A nanobody against a Streptomyces YunG family protein

The binder covers a surface of this Streptomyces YunG family protein where strands bearing aromatic and aliphatic side chains meet acidic residues on helices and a loop containing proline and arginine. Every structure and outcome here comes from computational prediction, and none is measured.

Target sequence: MIPWNLPDIDTGLRASWAADTCSPDDLARCSWQPSNPAWGHCDITALIVNDIFGGDLMVGEVHCGGEQQGFHWWNRLPSGVELDLTREQFQDGQTVTAARVVERPPGPLPRGWEEYLLLRERVIKNLGYLPGPAVRPSRDRRSTAGSDHHGPR

Starting nanobody: QVQLVESGGGLVQAGGSLRLSCAASGRTSSIYNMGWFRQAPGKEREFVAVVELRFGVTDYAHSVKGRFTISRDNAKNTVYLQMNSLKPEDTAVYYCAVSRSSDPRKNYDYWGQGTQVTVSS

Predicted structure:
Amino acid sequence: MIPWNLPDIDTGLRASWAADTCSPDDLARCSWQPSNPAWGHCDITALIVNDIFGGDLMVGEVHCGGEQQGFHWWNRLPSGVELDLTREQFQDGQTVTAARVVERPPGPLPRGWEEYLLLRERVIKNLGYLPGPAVRPSRDRRSTAGSDHHGPR
Amino acid sequence: QVQLVESGGGLVQAGGSLRLSCAASGRTSSIYNMGWFRQAPGKEREFVAVVELRFGVTDYAHSVKGRFTISRDNAKNTVYLQMNSLKPEDTAVYYCAVSRSSDPRKNYDYWGQGTQVTVSS
Repeated sequence: MIPWNLPDIDTGLRASWAADTCSPDDLARCSWQPSNPAWGHCDITALIVNDIFGGDLMVGEVHCGGEQQGFHWWNRLPSGVELDLTREQFQDGQTVTAARVVERPPGPLPRGWEEYLLLRERVIKNLGYLPGPAVRPSRDRRSTAGSDHHGPR
Repeated sequence: QVQLVESGGGLVQAGGSLRLSCAASGRTSSIYNMGWFRQAPGKEREFVAVVELRFGVTDYAHSVKGRFTISRDNAKNTVYLQMNSLKPEDTAVYYCAVSRSSDPRKNYDYWGQGTQVTVSS
């Protein structure tokens, strides 16, 4: 299996987000929609990015109209780059403040663990089948997107 | 289905400190947030502090930020409120509460009986 890169992770996560992987607390309030697939996925998406790349889990406070509405999770990669694949879920007027690092909790989460396991399995299936090789940089070779050599065949 | 037992209230001089405790029992596996609220005579109950139990994330009312610290002991299903630099306006009945909702300030389902904190000048 070739090493995954960030565009591959982004693509795999987007293909994997669905109602069955959405936060149960969010589903209790509203329906997941394909038009906002990241909605209800920030915490477990951050865990999966952390599984793949390591680094830090980040948390912030979601504010709208001066009122705190909840928390938002994302990542800071080992390089120091912040990565927020679920940021698009937020509407105008929502902001995230008070960003800080949090420890990854041990073992099963008391809520959302089955959703995490399902999302993780689905992402791994999507990513584990990326073509290394059709031997293109079009990725189609080993570490494909960045391969320095190869002409056509 | 969740029972909450608060302790640690009392009388303290301004500038002093108190530590409140709240132990949860019963069906605690569904708890998302544990928090503290307070109610002074003639006022509405107001949010003080919360800890989100999956990741340990905390939030505070502006009026207590920097002076109060919420912490947890997951093994005991207990949260603490360390109150430092107490002021007479902190005088209130303090309530522990738990929520099964991700909203850190609203929709609290279960409440303790309250513990009195009195700060004398």

Numbering runs sequentially along each chain, without an antibody scheme. Each round makes one substitution in the binder and is judged against the best design so far, initially the starting nanobody.

Problem 1. Is predicted binding enhanced by F55N, in CDR2?

Solution. No, it is greatly diminished. The binder's F55 rests against target residues D43, L47, L57, W73 and P105, whereas the variant cannot be placed reliably. A small polar amide probably cannot replace a ring in this largely hydrophobic patch.

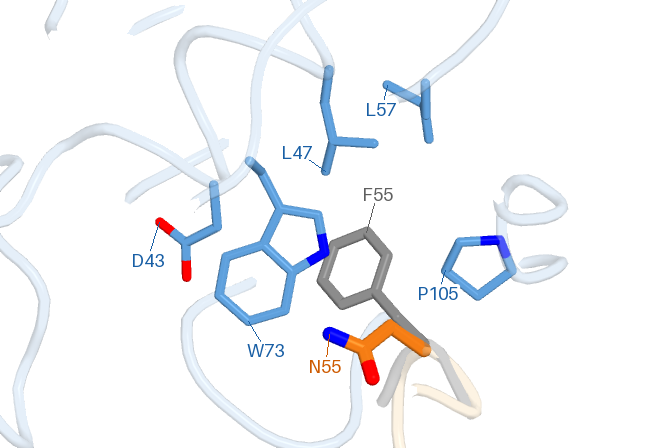
F55N, overlaid on the earlier pose, with the old side chain gray, the new one orange, and target D43, L47, L57, W73 and P105 blue. Only one of the repeated predictions is pictured each time, with dashes for its possible hydrogen bonds; the description keeps to bonds found in a majority of the models.

Problem 2. Is the E52L variant, in CDR2, predicted to bind more tightly than the best design so far?

Solution. No, far less tightly. The binder's E52 lies against target F71 and W73, and with leucine the docking becomes uncertain. Although leucine might seem to suit aromatic neighbors, the site may need glutamate's reach or charge.

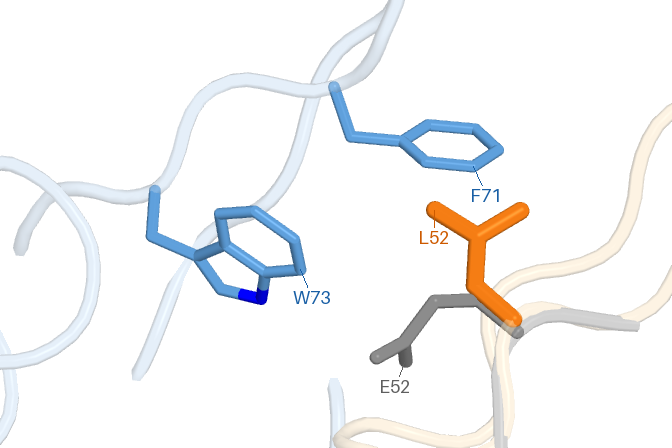
E52L, overlaid on the earlier pose, with target F71 and W73.

Problem 3. What is the expected affinity change for D103E, in CDR3?

Solution. A large increase, and D103E is carried forward. Glutamate keeps the charge and adds a methylene group, but both side chains only graze target Q69, so the contacts do not explain the gain.

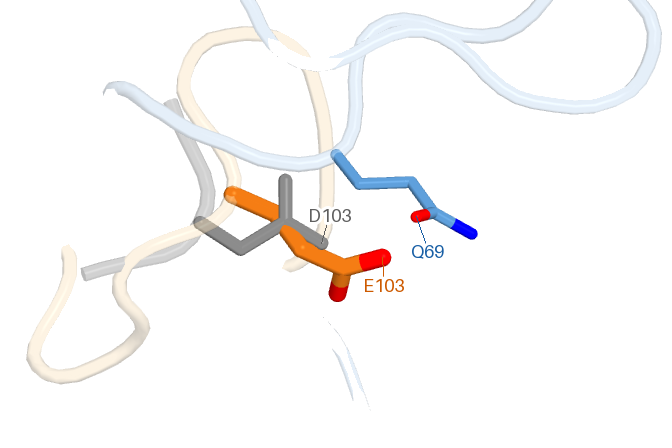
D103E beside target Q69.

Problem 4. Evaluate the effect of R54Y, in CDR2, on predicted affinity.

Solution. Predicted affinity falls sharply. The binder's R54 forms a salt bridge with target D43 and lies along P110 and R111. Tyrosine meets target W73 instead, and the binder shifts, losing the backbone hydrogen bond from its S30 to target R111. A rigid ring may fit poorly beside this loop.

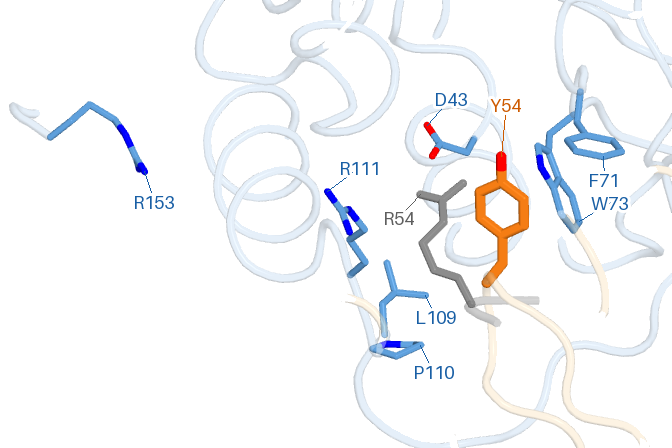
R54Y with target residues including D43, W73, P110 and R111.

Problem 5. Is modelled binding enhanced by R54K?

Solution. No, it is greatly diminished. Lysine keeps the salt bridge to target D43 and the contact with R111, but touches L109 in place of P110. Positive charge alone seems insufficient, and the fit against the loop may matter more.

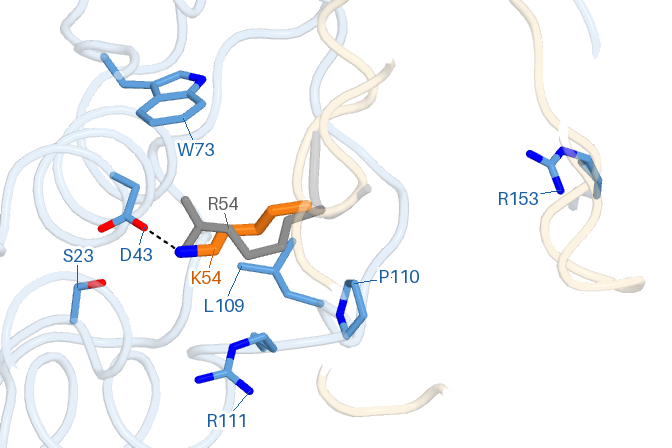
R54K with target residues including D43, L109, P110 and R111.

Problem 6. Is the binder with R100H, in CDR3, predicted to bind more tightly than the best design so far?

Solution. No, about as tightly, and the substitution is not kept. The binder's R100 only brushes target D25 and R111, and histidine makes no lasting contact, so there was probably little to lose.

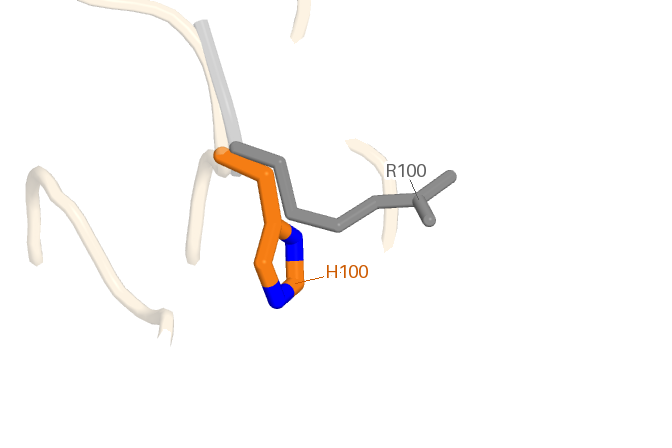
R100H, with no target residue near enough to draw.

Problem 7. What is the expected affinity change for R54W?

Solution. A large decrease. Arginine's contacts with target D43, P110 and R111 give way to a complex too uncertain to interpret. Like the tyrosine result, this suggests that position 54 accommodates bulky rings poorly.

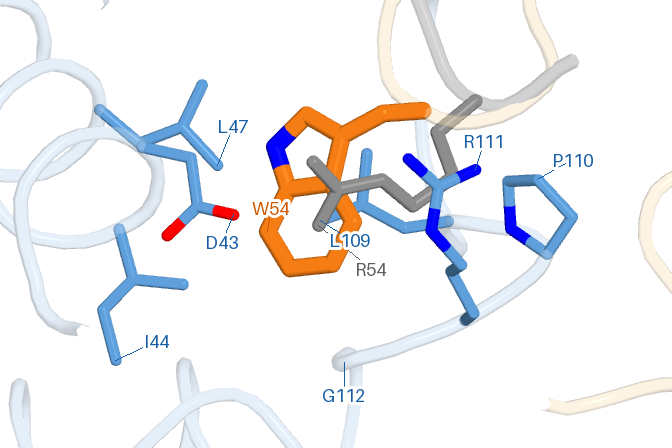
R54W with target residues including D43, L109, P110 and R111.

Problem 8. Evaluate the effect of I31E, in CDR1, on modelled affinity.

Solution. Modelled affinity decreases. Isoleucine and glutamate both make only glancing contact with target R111, and the new acid forms no salt bridge with it. The contacts leave the loss unexplained.

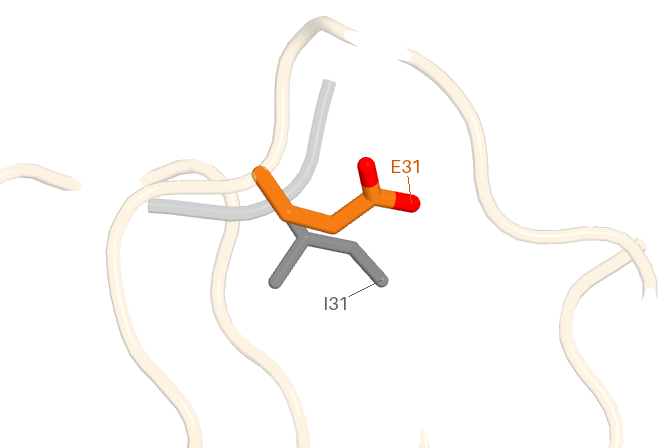
I31E, with no target residue close enough to show.

Problem 9. Is predicted binding enhanced by R54N?

Solution. Yes, it is enhanced, and R54N joins D103E. Asparagine gives up the salt bridge to target D43, but nestles against L109, P110 and R111 and hydrogen-bonds to the R111 backbone. The binder's E52 gains a salt bridge to target R111, its Y32 reaches F71 and its N74 reaches P110, although the backbone hydrogen bonds of its S30 and T58 disappear. A compact amide that grips the loop apparently outweighs the lost charge pair.

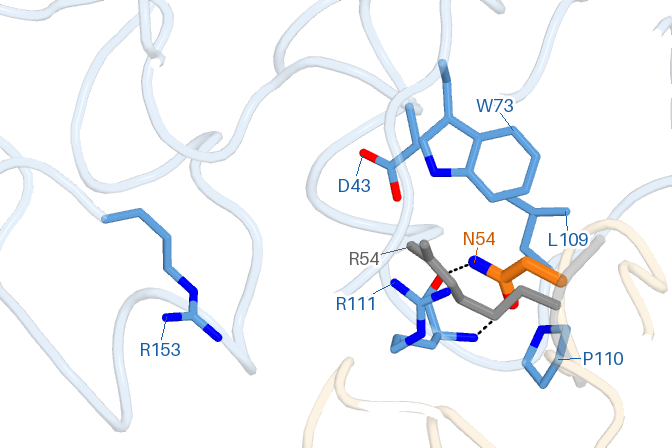
R54N with target residues including D43, L109, P110 and R111.

Problem 10. Is the F55Y variant expected to bind more tightly than the best design so far?

Solution. No, about as tightly, so F55 stays. Tyrosine retains most of phenylalanine's contacts, trades target L47 for L109, and hydrogen-bonds to D43. The binder's E103 loses a backbone hydrogen bond with target Q69. The shared ring seems to be what counts.

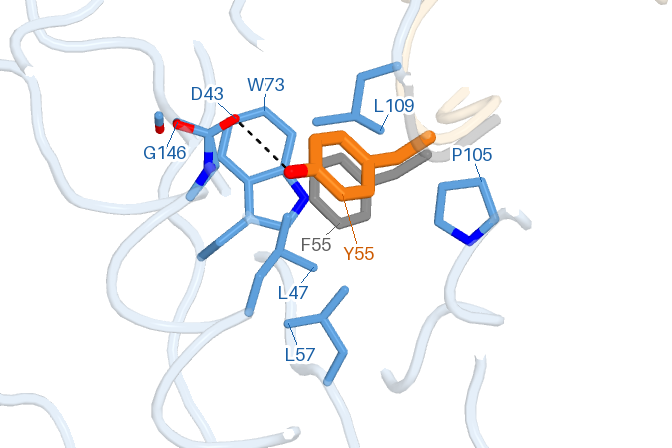
F55Y with target residues including D43, L47, L57, W73, P105 and L109.

Problem 11. What is the expected affinity change for F55S?

Solution. A decrease. Of the target residues around phenylalanine, serine touches only W73. The binder shifts, gaining CDR1 hydrogen bonds to target R111 and G112 but losing the salt bridge from its E52 to R111. As with asparagine, a small polar side chain probably leaves the hydrophobic patch unfilled.

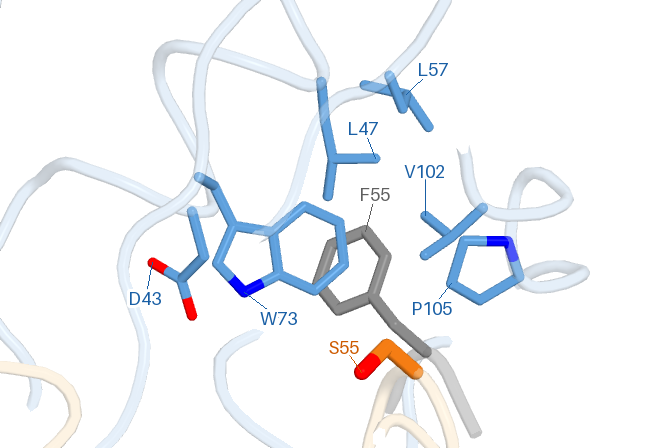
F55S with target D43, L47, L57, W73, V102 and P105.

Problem 12. Evaluate the effect of S101I, in CDR3, on predicted affinity.

Solution. Predicted affinity decreases. Serine hardly reaches target R29, while isoleucine presses against both R29 and D25. The binder's R100 gains a salt bridge to target D25, but its Y32 loses contact with D25 and F71, and its N74 with P110. Hydrophobic bulk among charged residues may displace more useful contacts.

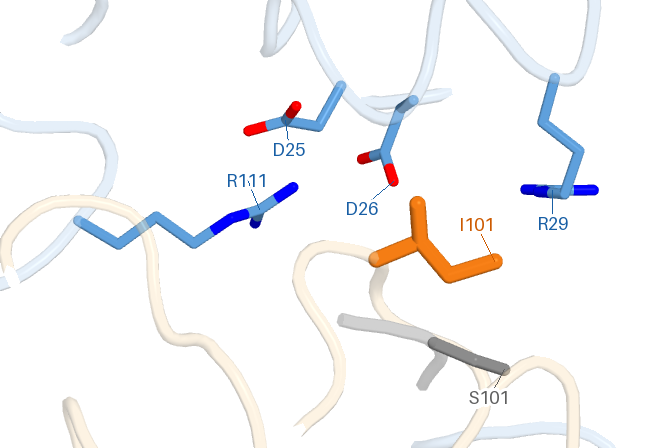
S101I with target D25, D26, R29 and R111.

Problem 13. Is computed binding enhanced by Y32F, in CDR1?

Solution. No, it is essentially unaltered, and Y32F is set aside. Phenylalanine keeps tyrosine's contacts with target D25, F71 and R111 and adds W73. The binder's E103 loses its backbone bond with target Q69 and approaches the like-charged E67. The hydroxyl appears dispensable.

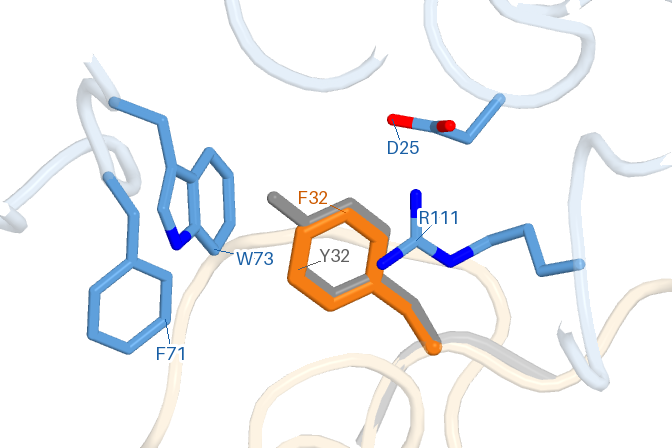
Y32F with target D25, F71, W73 and R111.

Problem 14. Is the I31Y variant predicted to bind more tightly than the best design so far?

Solution. No, about as tightly, so I31 stays. Either side chain merely skims target R111. Elsewhere, changes may cancel: the binder's Y32, for example, leaves target D25 and F71 but hydrogen-bonds to D26.

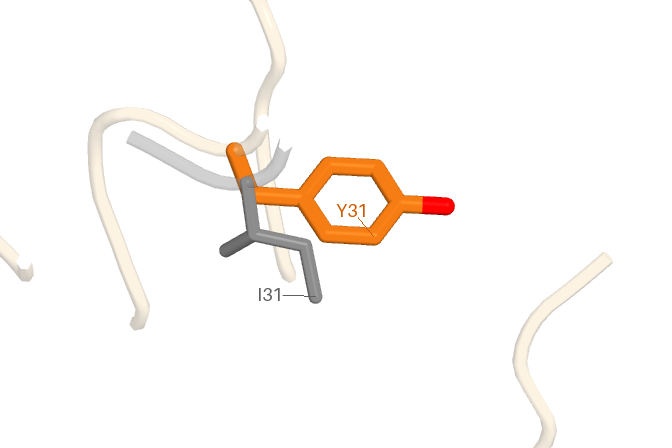
I31Y, with no target residue within drawing range.

Problem 15. What is the expected affinity change for Y32I?

Solution. An increase, and Y32I joins D103E and R54N. Isoleucine keeps the contacts with target D25 and R111 but gives up F71. The binder's I31 backbone and N54 gain hydrogen bonds to target R111, and its T58 backbone regains one to target R100, while its E103 loses the bond with Q69. Since phenylalanine brought no gain, the smaller, branched shape may be what lets the binder settle around R111.

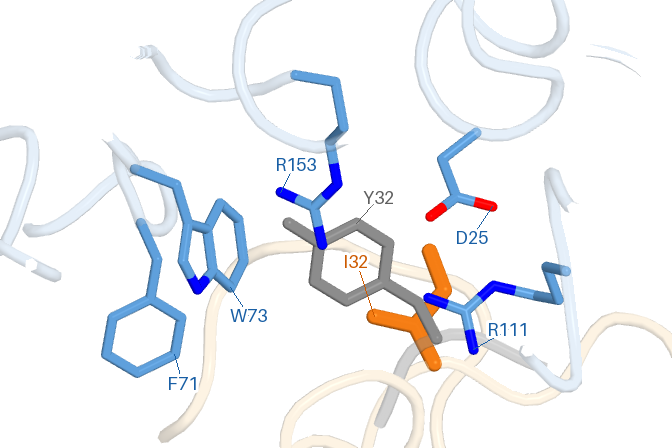
Y32I with target residues including D25, F71, W73 and R111.

Problem 16. Evaluate the effect of I31V on modelled affinity.

Solution. There is no discernible effect on modelled affinity, and I31V is not kept. Position 31 holds target R111 through its backbone, which valine does equally well. The binder's E103 recovers its backbone bond with target Q69, without evident benefit.

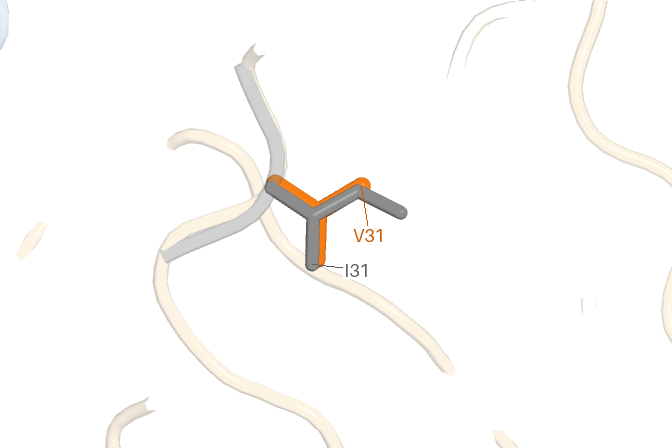
I31V, with no target residue near enough to appear.

Problem 17. Is predicted binding enhanced by L53G, in CDR2?

Solution. No, it is diminished. Both residues have only marginal contact with target P110 and R111. However, the binder's N54 loses a hydrogen bond to R111, even as its F55 gains target L109. Glycine may loosen the loop that positions N54.

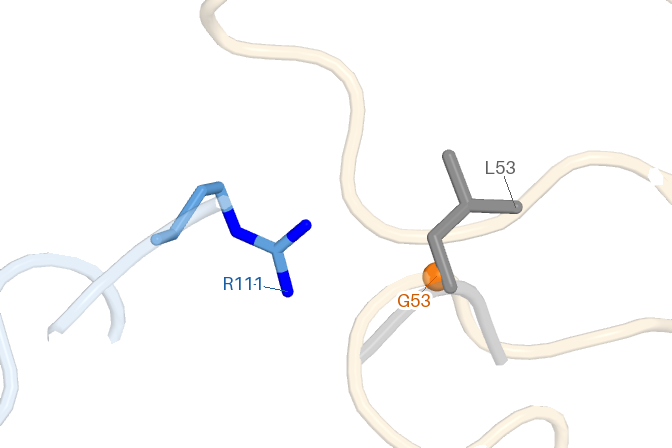
L53G beside target R111.

Problem 18. Is the D59K variant, in CDR2, expected to bind more tightly than the best design so far?

Solution. No, far less tightly. The binder's D59 sits near the like-charged target E61, and lysine makes a salt bridge there and touches F71. But the binder shifts: its E52 loses the salt bridge to target R111, its N54 loses a hydrogen bond to R111, and its I32 leaves D25. The new pair seems to cost more than it supplies.

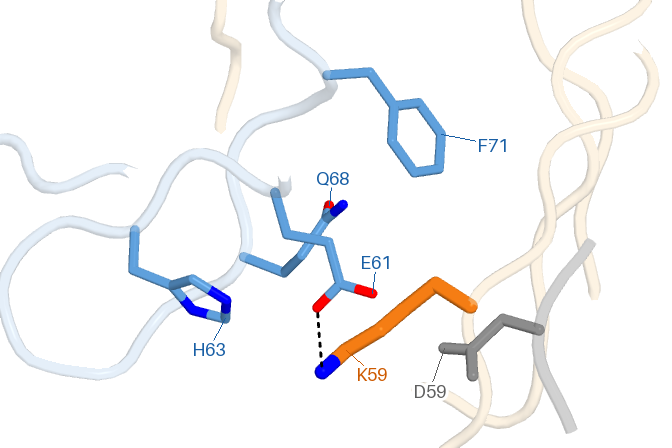
D59K with target E61, H63, Q68 and F71.

The best design overall carries Y32I, R54N and D103E, and is predicted to bind far better than the start, with a confidently modelled interface.

Final nanobody: QVQLVESGGGLVQAGGSLRLSCAASGRTSSIINMGWFRQAPGKEREFVAVVELNFGVTDYAHSVKGRFTISRDNAKNTVYLQMNSLKPEDTAVYYCAVSRSSEPRKNYDYWGQGTQVTVSS

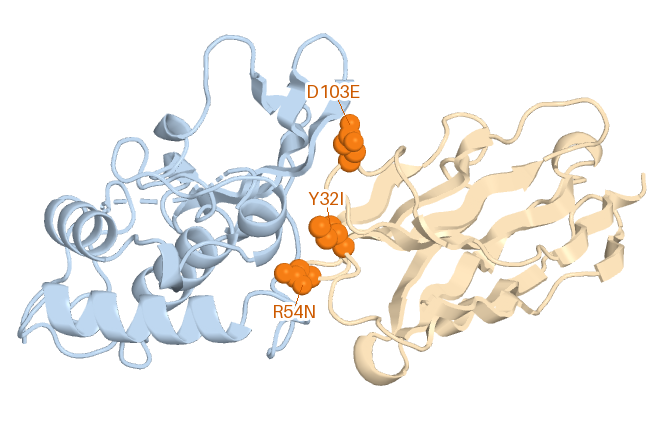
The final complex, with the target pale blue, the binder pale orange, and side chains that differ from the start as orange spheres.

The predictions favor an interface carried largely by CDR2. Binder position 55 needs an aromatic ring, phenylalanine or tyrosine, on the patch around target L57, W73 and P105. Position 52 favors glutamate over leucine, lying against target F71 and W73 and pairing with R111. Position 54 favors a compact amide that hydrogen-bonds to that same arginine, and position 32 favors isoleucine beside target D25 and R111. In CDR3, glutamate is preferred to aspartate at 103, for reasons that remain unclear. The binder's V57 and P104 also cover target F71, and its K106 pairs with E67, though none of these was varied.

The predictions disfavor small polar residues at binder position 55, aromatic rings or lysine at 54, glycine at 53, glutamate at 31, isoleucine at 101 and lysine at 59. They favor keeping the hydrophobic patch filled and target R111 held over adding a salt bridge that disturbs the surrounding fit.